Side-chain changes in a nanobody against peptide deformylase

The target is bacterial peptide deformylase: MPKRSTHGHTAHTAHLGHTLRTDAPTGAPRSDTFRALSLGKVLTHPDPRLQGASVELDPCARFVVALAELLVTTMRVSPACIGLAAPQIGEPSRVFCMDVTGHRQAQSCAGLVVMVNPKIVERRGHTRMREGCLSVPDLTGNVVRAREVVVEGYEPGTGKLLRVEADAMEARCLQHEIDHLDGMLFVDRVMYPERELFARKTYA

The starting nanobody, numbered sequentially, is the first template: QVQLVESGGGLVRTGGSLRLSCAASGSIFDAGHFKWYRQAPGLQREWIATIFGPDLTLYASSVEGRFTGSRENEETVYLYLNNLEPEDTAVYYCEVIDLIENESYWGQGTQVTVSS

A model of the two together, with the target as the first chain:
Amino acid sequence: MPKRSTHGHTAHTAHLGHTLRTDAPTGAPRSDTFRALSLGKVLTHPDPRLQGASVELDPCARFVVALAELLVTTMRVSPACIGLAAPQIGEPSRVFCMDVTGHRQAQSCAGLVVMVNPKIVERRGHTRMREGCLSVPDLTGNVVRAREVVVEGYEPGTGKLLRVEADAMEARCLQHEIDHLDGMLFVDRVMYPERELFARKTYA
Amino acid sequence: QVQLVESGGGLVRTGGSLRLSCAASGSIFDAGHFKWYRQAPGLQREWIATIFGPDLTLYASSVEGRFTGSRENEETVYLYLNNLEPEDTAVYYCEVIDLIENESYWGQGTQVTVSS
């Protein structure tokens, strides 16, 4: 839950990002889709693209490197954001980034993690914590996740196999971001929404 | 083990209505949530509604105001499709997410065809 240990209502900073617009510059080439953007526009519920399944990509493709850079840049400019998945910026690809460095609830910390085609290969334990998401700016909720996970995926560009063994906030963030690739928002994991799904202050 | 069966699809004229149902069998859980999707030929599957319980349903912007979800009980949900348009033609699927077992189950789909 990237916003639980910070102010949990800054999800809207992604609105500062540029969108893909074919009508903005006169005569713009089709190849400028990612070159014209320095930031992704973070989609918000109820946009149905947030709940579609994402497809695997060739980790060595140049498109994947460009997408990874876009994700990291968008994450870094979004206050309190420690993870971002490609479907959140309208790209249905199995790519995400995260970085729990400096988070007070982090124990394990691999620094910046960017993975293509990730999968959770081990899960241990359970823990409940409040989560929020840039794509669900009006709500937070208590979500049960595995306490520890092992995630494997591929490095953008090189295609090297990555393996991250994580606990605490890092494990939670990995599970949160991989859920996005499967079309799941944290609200889908709130067991008792009448008492564990909460409105945020800023929605009023 | 949960099995889901959608039903209620069919052929209907523009402006018509249908009621889809999704019935779960096998082990029943009270913490599960039902989701409705649709898939038109050649397109990606589109999320259209999440039914948490009797009092809370979330909708995609594409169907808000026309479609209504309801939960009859822990095993059965409905999706009421009103003011149907040819663009609503698709196979409609339900999914249930078993949060205790961390599993997702899908039905086989039910075809909705809207003629002009």
């Amino acid at each position: 839950m990237p916003k639980r240990s910070t102010h949990g209502h800054t999800a809207h900073t992604a609105h500062l990002g540029h969108t893909l617009r074919t009508d903005a510059p006169t005569g713009a080439p089709r190849s400028d889709t990612f070159r014209a953007l320095s930031l992704g526009k973070v989609l918000t519920h109820p946009d149905p693209r947030l709940q579609g399944a994402s497809v695997e990509l060739d980790p060595c493709a140049r498109f994947v490197v460009a997408l990874a850079e876009l994700l990291v840049t968008t994450m870094r400019v979004s206050p309190a954001c420690i993870g971002l998945a490609a479907p959140q910026i309208g790209e249905p690809s199995r790519v995400f980034c995260m970085d729990v460095t400096g988070h007070r609830q982090a124990q394990s910390c691999a620094g910046l993690v960017v993975m293509v085609n990730p999968k959770i290969v081990e899960r241990r334990g359970h823990t409940r914590m409040r989560e929020g998401c840039l794509s669900v700016p009006d709500l937070t909720g208590n979500v049960v996740r595995a306490r520890e996970v092992v995630v494997e995926g591929y490095e953008p560009g090189t295609g090297k196999l990555l393996r991250v063994e994580a606990d605490a906030m890092e494990a939670r963030c990995l599970q949160h971001e991989i859920d996005h690739l499967d079309g799941m928002l944290f609200v889908d994991r709130v067991m008792y929404p009448e008492r564990e799904l909460f409105a945020r202050k800023t929605y009023a | 083990q949960v099995q889901l069966v959608e039903s209620g699809g069919g052929l209907v004229r523009t402006g018509g209505s249908l009621r889809l149902s999704c019935a779960a069998s096998g082990s029943i859980f009270d913490a599960g949530h039902f989701k409705w999707y649709r898939q038109a030929p050649g397109l990606q599957r589109e999320w259209i509604a999440t039914i948490f319980g009797p009092d809370l349903t979330l909708y995609a912007s594409s169907v808000e105001g026309r479609f209504t979800g309801s939960r009859e009980n822990e095993e059965t949900v409905y999706l009421y499709l009103n003011n149907l348009e040819p663009e609503d033609t698709a196979v409609y699927y339900c999914e249930v997410i078993d949060l205790i077992e961390n599993e997702s189950y899908w039905g086989q789909g039910t075809q909705v065809t809207v003629s002009s």

None of these binders has been made or assayed, and all structures and binding effects are predictions.

Trial 1. L99Y, in CDR3, ranks far worse and is discarded. The leucine lies against target R189 and M191, whereas with tyrosine the nanobody cannot be placed reliably. A larger, rigid, more polar side chain may not fit there.

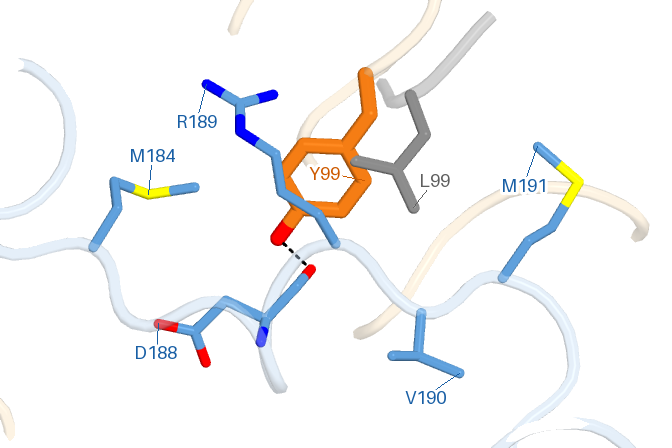
L99Y near target R189 and M191, with the old side chain gray, the new one orange and target residues blue. These views use one predicted model apiece and draw its polar contacts as dashes; the discussion ignores those that don't recur across predictions.

Trial 2. A31I+S104R, in CDR1 and CDR3, outperforms the template in silico and replaces it. Position 31 loses its contact with target M191, while the long arginine reaches target Q51, which the serine did not. The nanobody shifts, and its Y37 takes over from K35 in hydrogen bonding to Q51. Neither mutation can be credited separately.

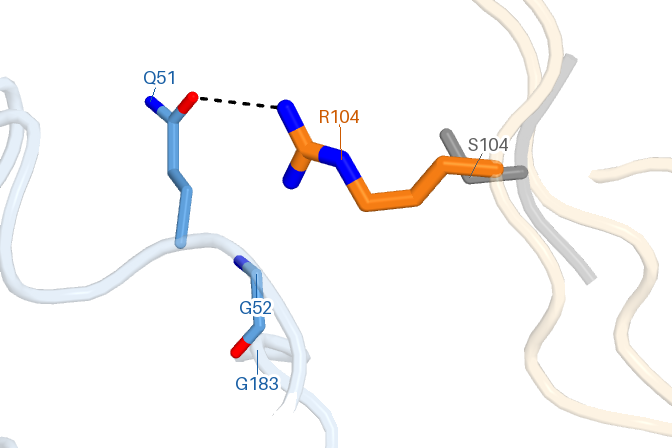
S104R near target Q51 and G183, with the old binder overlaid on the new pose.

Trial 3. H33S+L56G, in CDR1 and CDR2, is disfavored by the calculation and dropped. The histidine rests on target D188 and P193 and hydrogen bonds to the V190 backbone, but serine only grazes D188. Glycine gives up most of the leucine's contact with target P193 and E194. The pose moves, and lost packing at either position could explain the result.

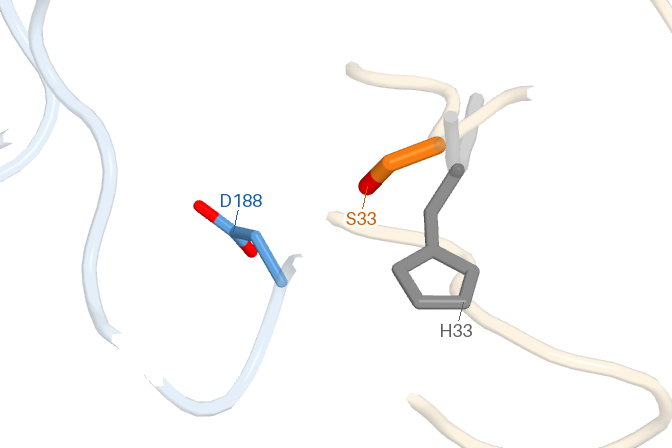
H33S beside target D188, with the old binder overlaid on the new pose.

Trial 4. H33P+N102D, in CDR1 and CDR3, ranks about level with the template, which is retained. In a shifted pose, proline keeps contact with target D188 but loses P193 and the hydrogen bond to V190. The aspartate trades the asparagine's hydrogen bonds to target D182 and R189 for salt bridges with R123 and R189. The two changes may offset each other.

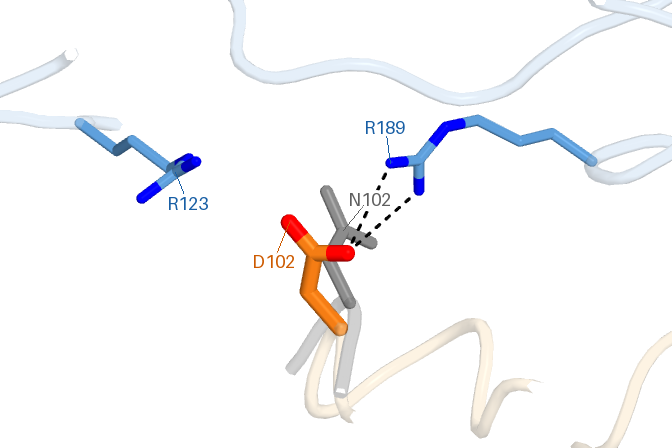
N102D with target R123 and R189, the old binder overlaid on the new pose.

Trial 5. N102D alone gives a predicted gain and is carried forward. The aspartate forms a salt bridge with target R189, the pose adjusts, and binder K35 regains its hydrogen bond to target Q51. A negative charge plausibly suits this arginine-bearing patch better than a neutral amide. By comparison, H33P appears to have cancelled the benefit in trial 4.

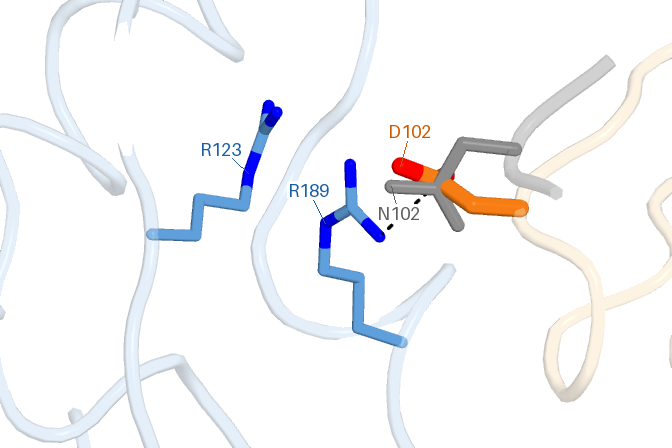
N102D near target R123 and R189, with the old binder overlaid on the new pose.

Trial 6. For H33W, in CDR1, the predicted effect is strongly negative, and histidine stays. Tryptophan preserves the contacts with target D188, P193 and the V190 backbone, and even adds M191. These contacts do not explain the loss, although the larger ring may be awkward to accommodate.

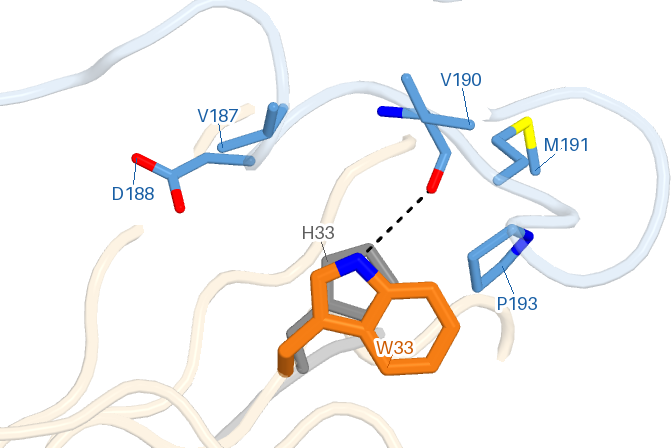
H33W among target D188, V190, M191 and P193.

Trial 7. L58I+D102E, in CDR2 and CDR3, underperforms in silico and is set aside. Isoleucine meets target H45 as leucine does, and glutamate keeps the R189 salt bridge while also touching R123. A backbone hydrogen bond between binder S61 and target P46 disappears. Either the altered branching or the longer acid could be responsible.

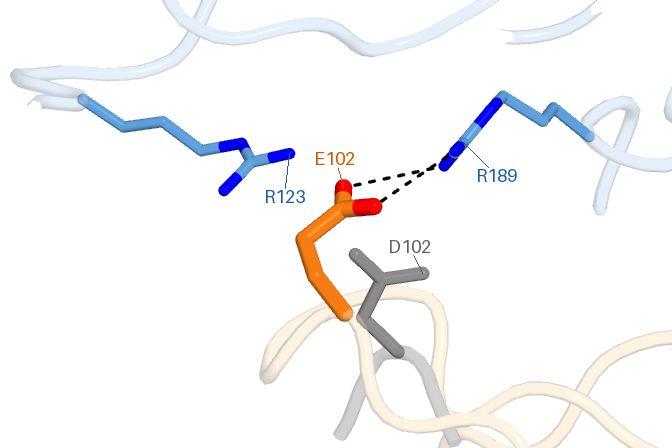
D102E with target R123 and R189.

Trial 8. D102T, in CDR3, brings a large predicted loss, so aspartate remains. Threonine lies against target M184 instead of pairing with R189, and the nanobody moves, losing hydrogen bonds from its K35 and Y37 to target Q51. Together with trial 5, this suggests that the charge matters.

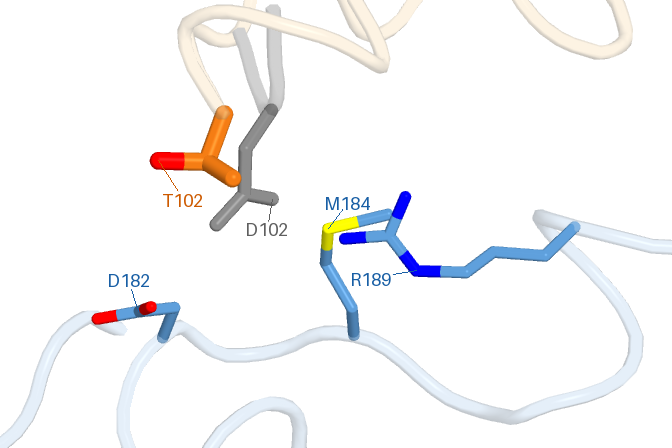
D102T near target D182, M184 and R189, with the old binder overlaid on the new pose.

Trial 9. L58F, in CDR2, is favored by the calculation and enters the template. Leucine reaches only target H45, whereas phenylalanine also meets L139 and V187. The broader ring probably covers this largely nonpolar patch more completely.

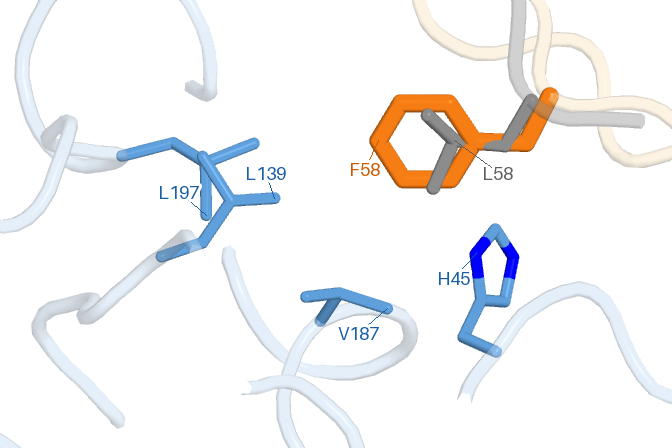
L58F with target H45, L139 and V187.

Trial 10. D55G, in CDR2, leaves the ranking essentially unchanged and is not adopted. Neither residue makes lasting contact with the target, which fits the neutral result, although binder K35 loses some packing against target D188.

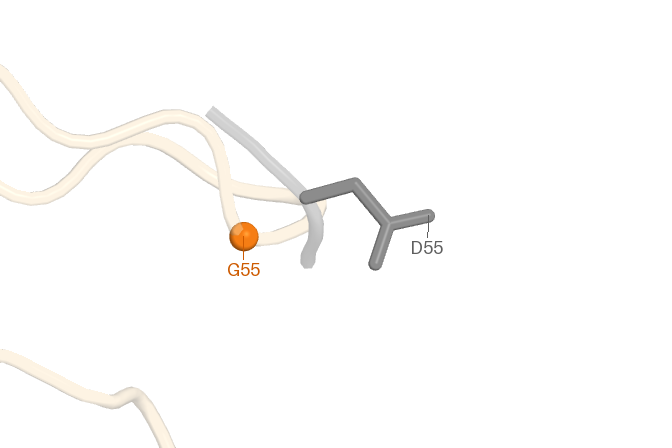
D55G, with no target residue near enough to be drawn.

Trial 11. H33K+G53S, in CDR1 and CDR2, ranks worse, leaving the template as it is. Lysine hydrogen bonds to the backbone of target V190 and M191 but abandons the histidine's packing on D188 and P193. Position 53 stays clear of the target, and binder F58 loses target L139. The flexible lysine may be a poor substitute for the ring, but the serine could also contribute.

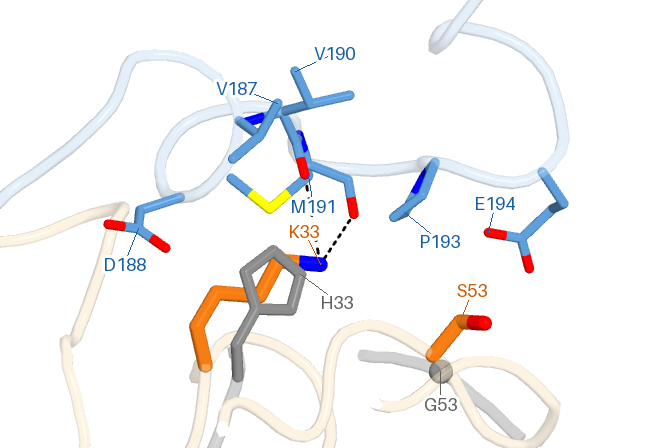
H33K+G53S near target D188, V190, M191 and P193.

Trial 12. G53A+L99Y, in CDR2 and CDR3, is strongly disfavored and goes no further. The glycine has no stable target contact and the leucine lies on target R189 and M191, but the double mutant yields no dependable binding geometry. Since L99Y alone did the same in trial 1, the tyrosine is the likelier cause.

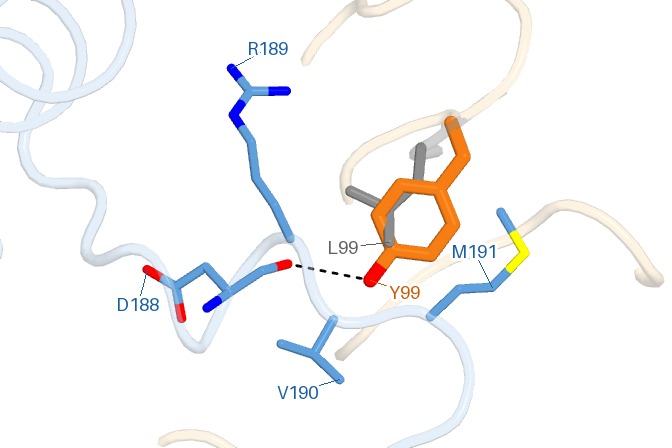
L99Y near target D188, R189 and M191.

Trial 13. T50H, in CDR2, greatly underperforms the template in silico and is rejected. Threonine only brushes target Q51 and D188, whereas histidine hydrogen bonds to D188. However, binder K35, E46 and F58 lose packing against target D188, P48 and L139, respectively. The ring may crowd its neighbours, costing more than the new bond supplies.

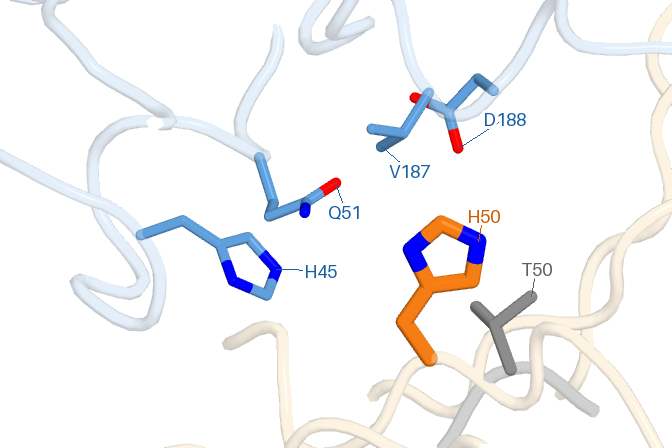
T50H near target Q51, V187 and D188.

Trial 14. K35H, in CDR1, ranks far worse, and lysine is kept. The lysine hydrogen bonds to target Q51 and forms a salt bridge with D188; with histidine, the complex can no longer be modelled with confidence. Shorter and mostly uncharged, histidine probably cannot serve the same partners.

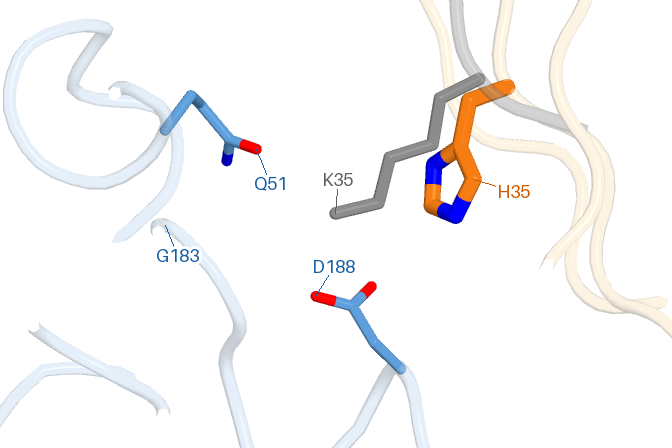
K35H near target Q51, G183 and D188.

Trial 15. For G32S+P54S, in CDR1 and CDR2, the predicted effect is positive, and the pair joins the template. Unlike glycine, S32 touches target M191 and hydrogen bonds to the loop backbone at V190 and M191. Binder H33 switches its hydrogen bond from target V190 to D188, and binder L56 settles on target P193. Position 54 remains off the interface. The new polar contacts offer an explanation, but replacing proline may also help by relaxing CDR2.

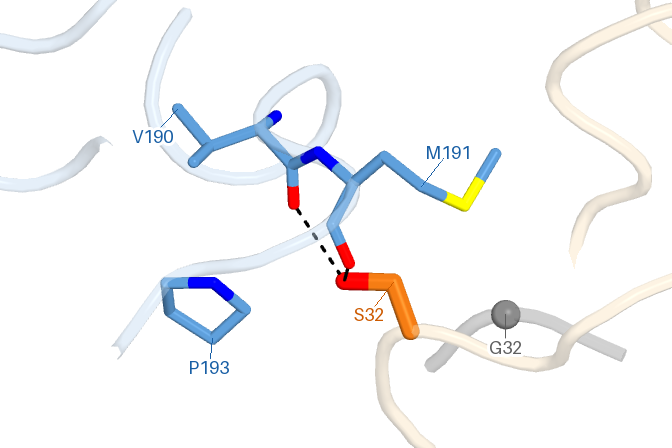
G32S with target V190, M191 and P193.

Trial 16. F58A, in CDR2, produces a predicted loss and is not retained. The ring contacts target H45 and L139, while alanine scarcely reaches H45. Binder I31 picks up target M191 and Y192, evidently without making up the difference. As in trial 9, nonpolar bulk seems useful at position 58.

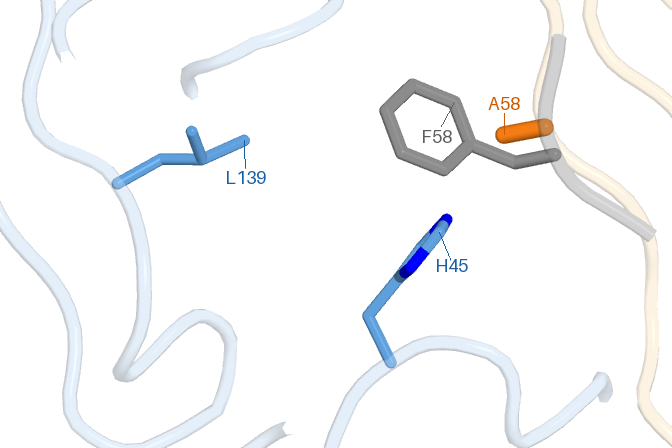
F58A near target H45 and L139.

Trial 17. L56G, in CDR2, ranks worse, so leucine stays. Glycine loses the contact with target P193, and binder F52 loses target V187, despite a new hydrogen bond from binder S54 to target E194. The leucine probably supports nonpolar packing here, and its removal may account for part of trial 3.

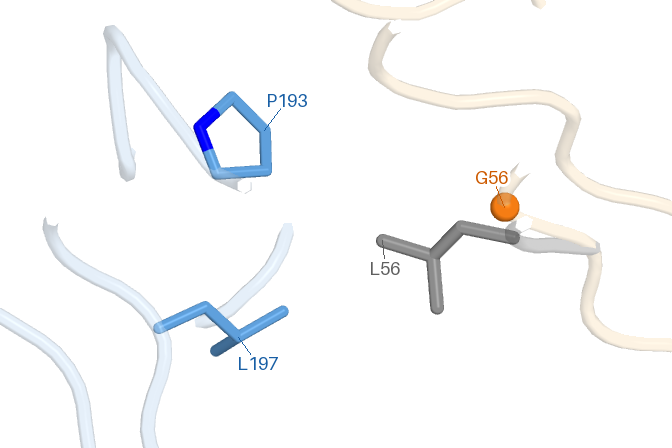
L56G near target P193 and L197.

The best design is the template from trial 15, which carries A31I+G32S+P54S+L58F+N102D+S104R. It ranks far better than the starting nanobody, and its interface is predicted with confidence.

Its sequence is: QVQLVESGGGLVRTGGSLRLSCAASGSIFDISHFKWYRQAPGLQREWIATIFGSDLTFYASSVEGRFTGSRENEETVYLYLNNLEPEDTAVYYCEVIDLIEDERYWGQGTQVTVSS

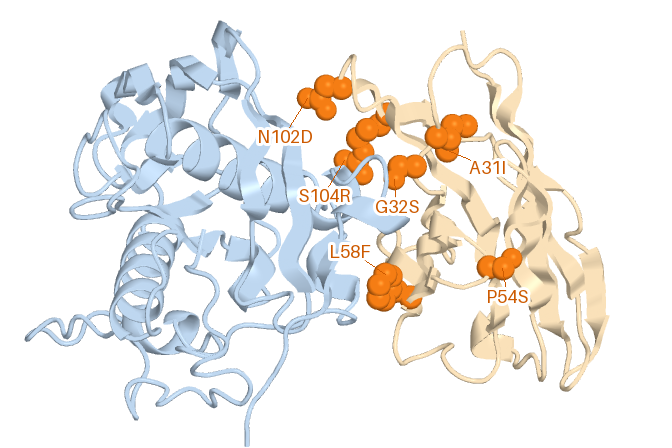
The final complex, with the target pale blue, the binder pale orange and side chains that differ from the start as orange spheres.

Against this target, the predictions favor complementary charges: a lysine at binder position 35 for target D188 and Q51, and an aspartate at 102 for target R123 and R189. They also favor histidine at 33 beside target D188, and serine at 32 against the V190 and M191 backbone, although S32 was tried only together with S54. Binder R104, likewise introduced in a pair, ends up hydrogen bonded to the backbone of target D182.

The preferred nonpolar side chains are phenylalanine at binder position 58 for target H45 and L139, leucine at 56 for P193, and leucine at 99 for R189 and M191. Binder Y37, W47, F52 and I97 also contact the target, but none was varied.

The calculation disfavors larger rings at binder positions 33, 50 and 99, removal of the charge at 35 or 102, and truncation at 56 or 58. An added contact, as with W33 or H50, does not by itself improve predicted binding.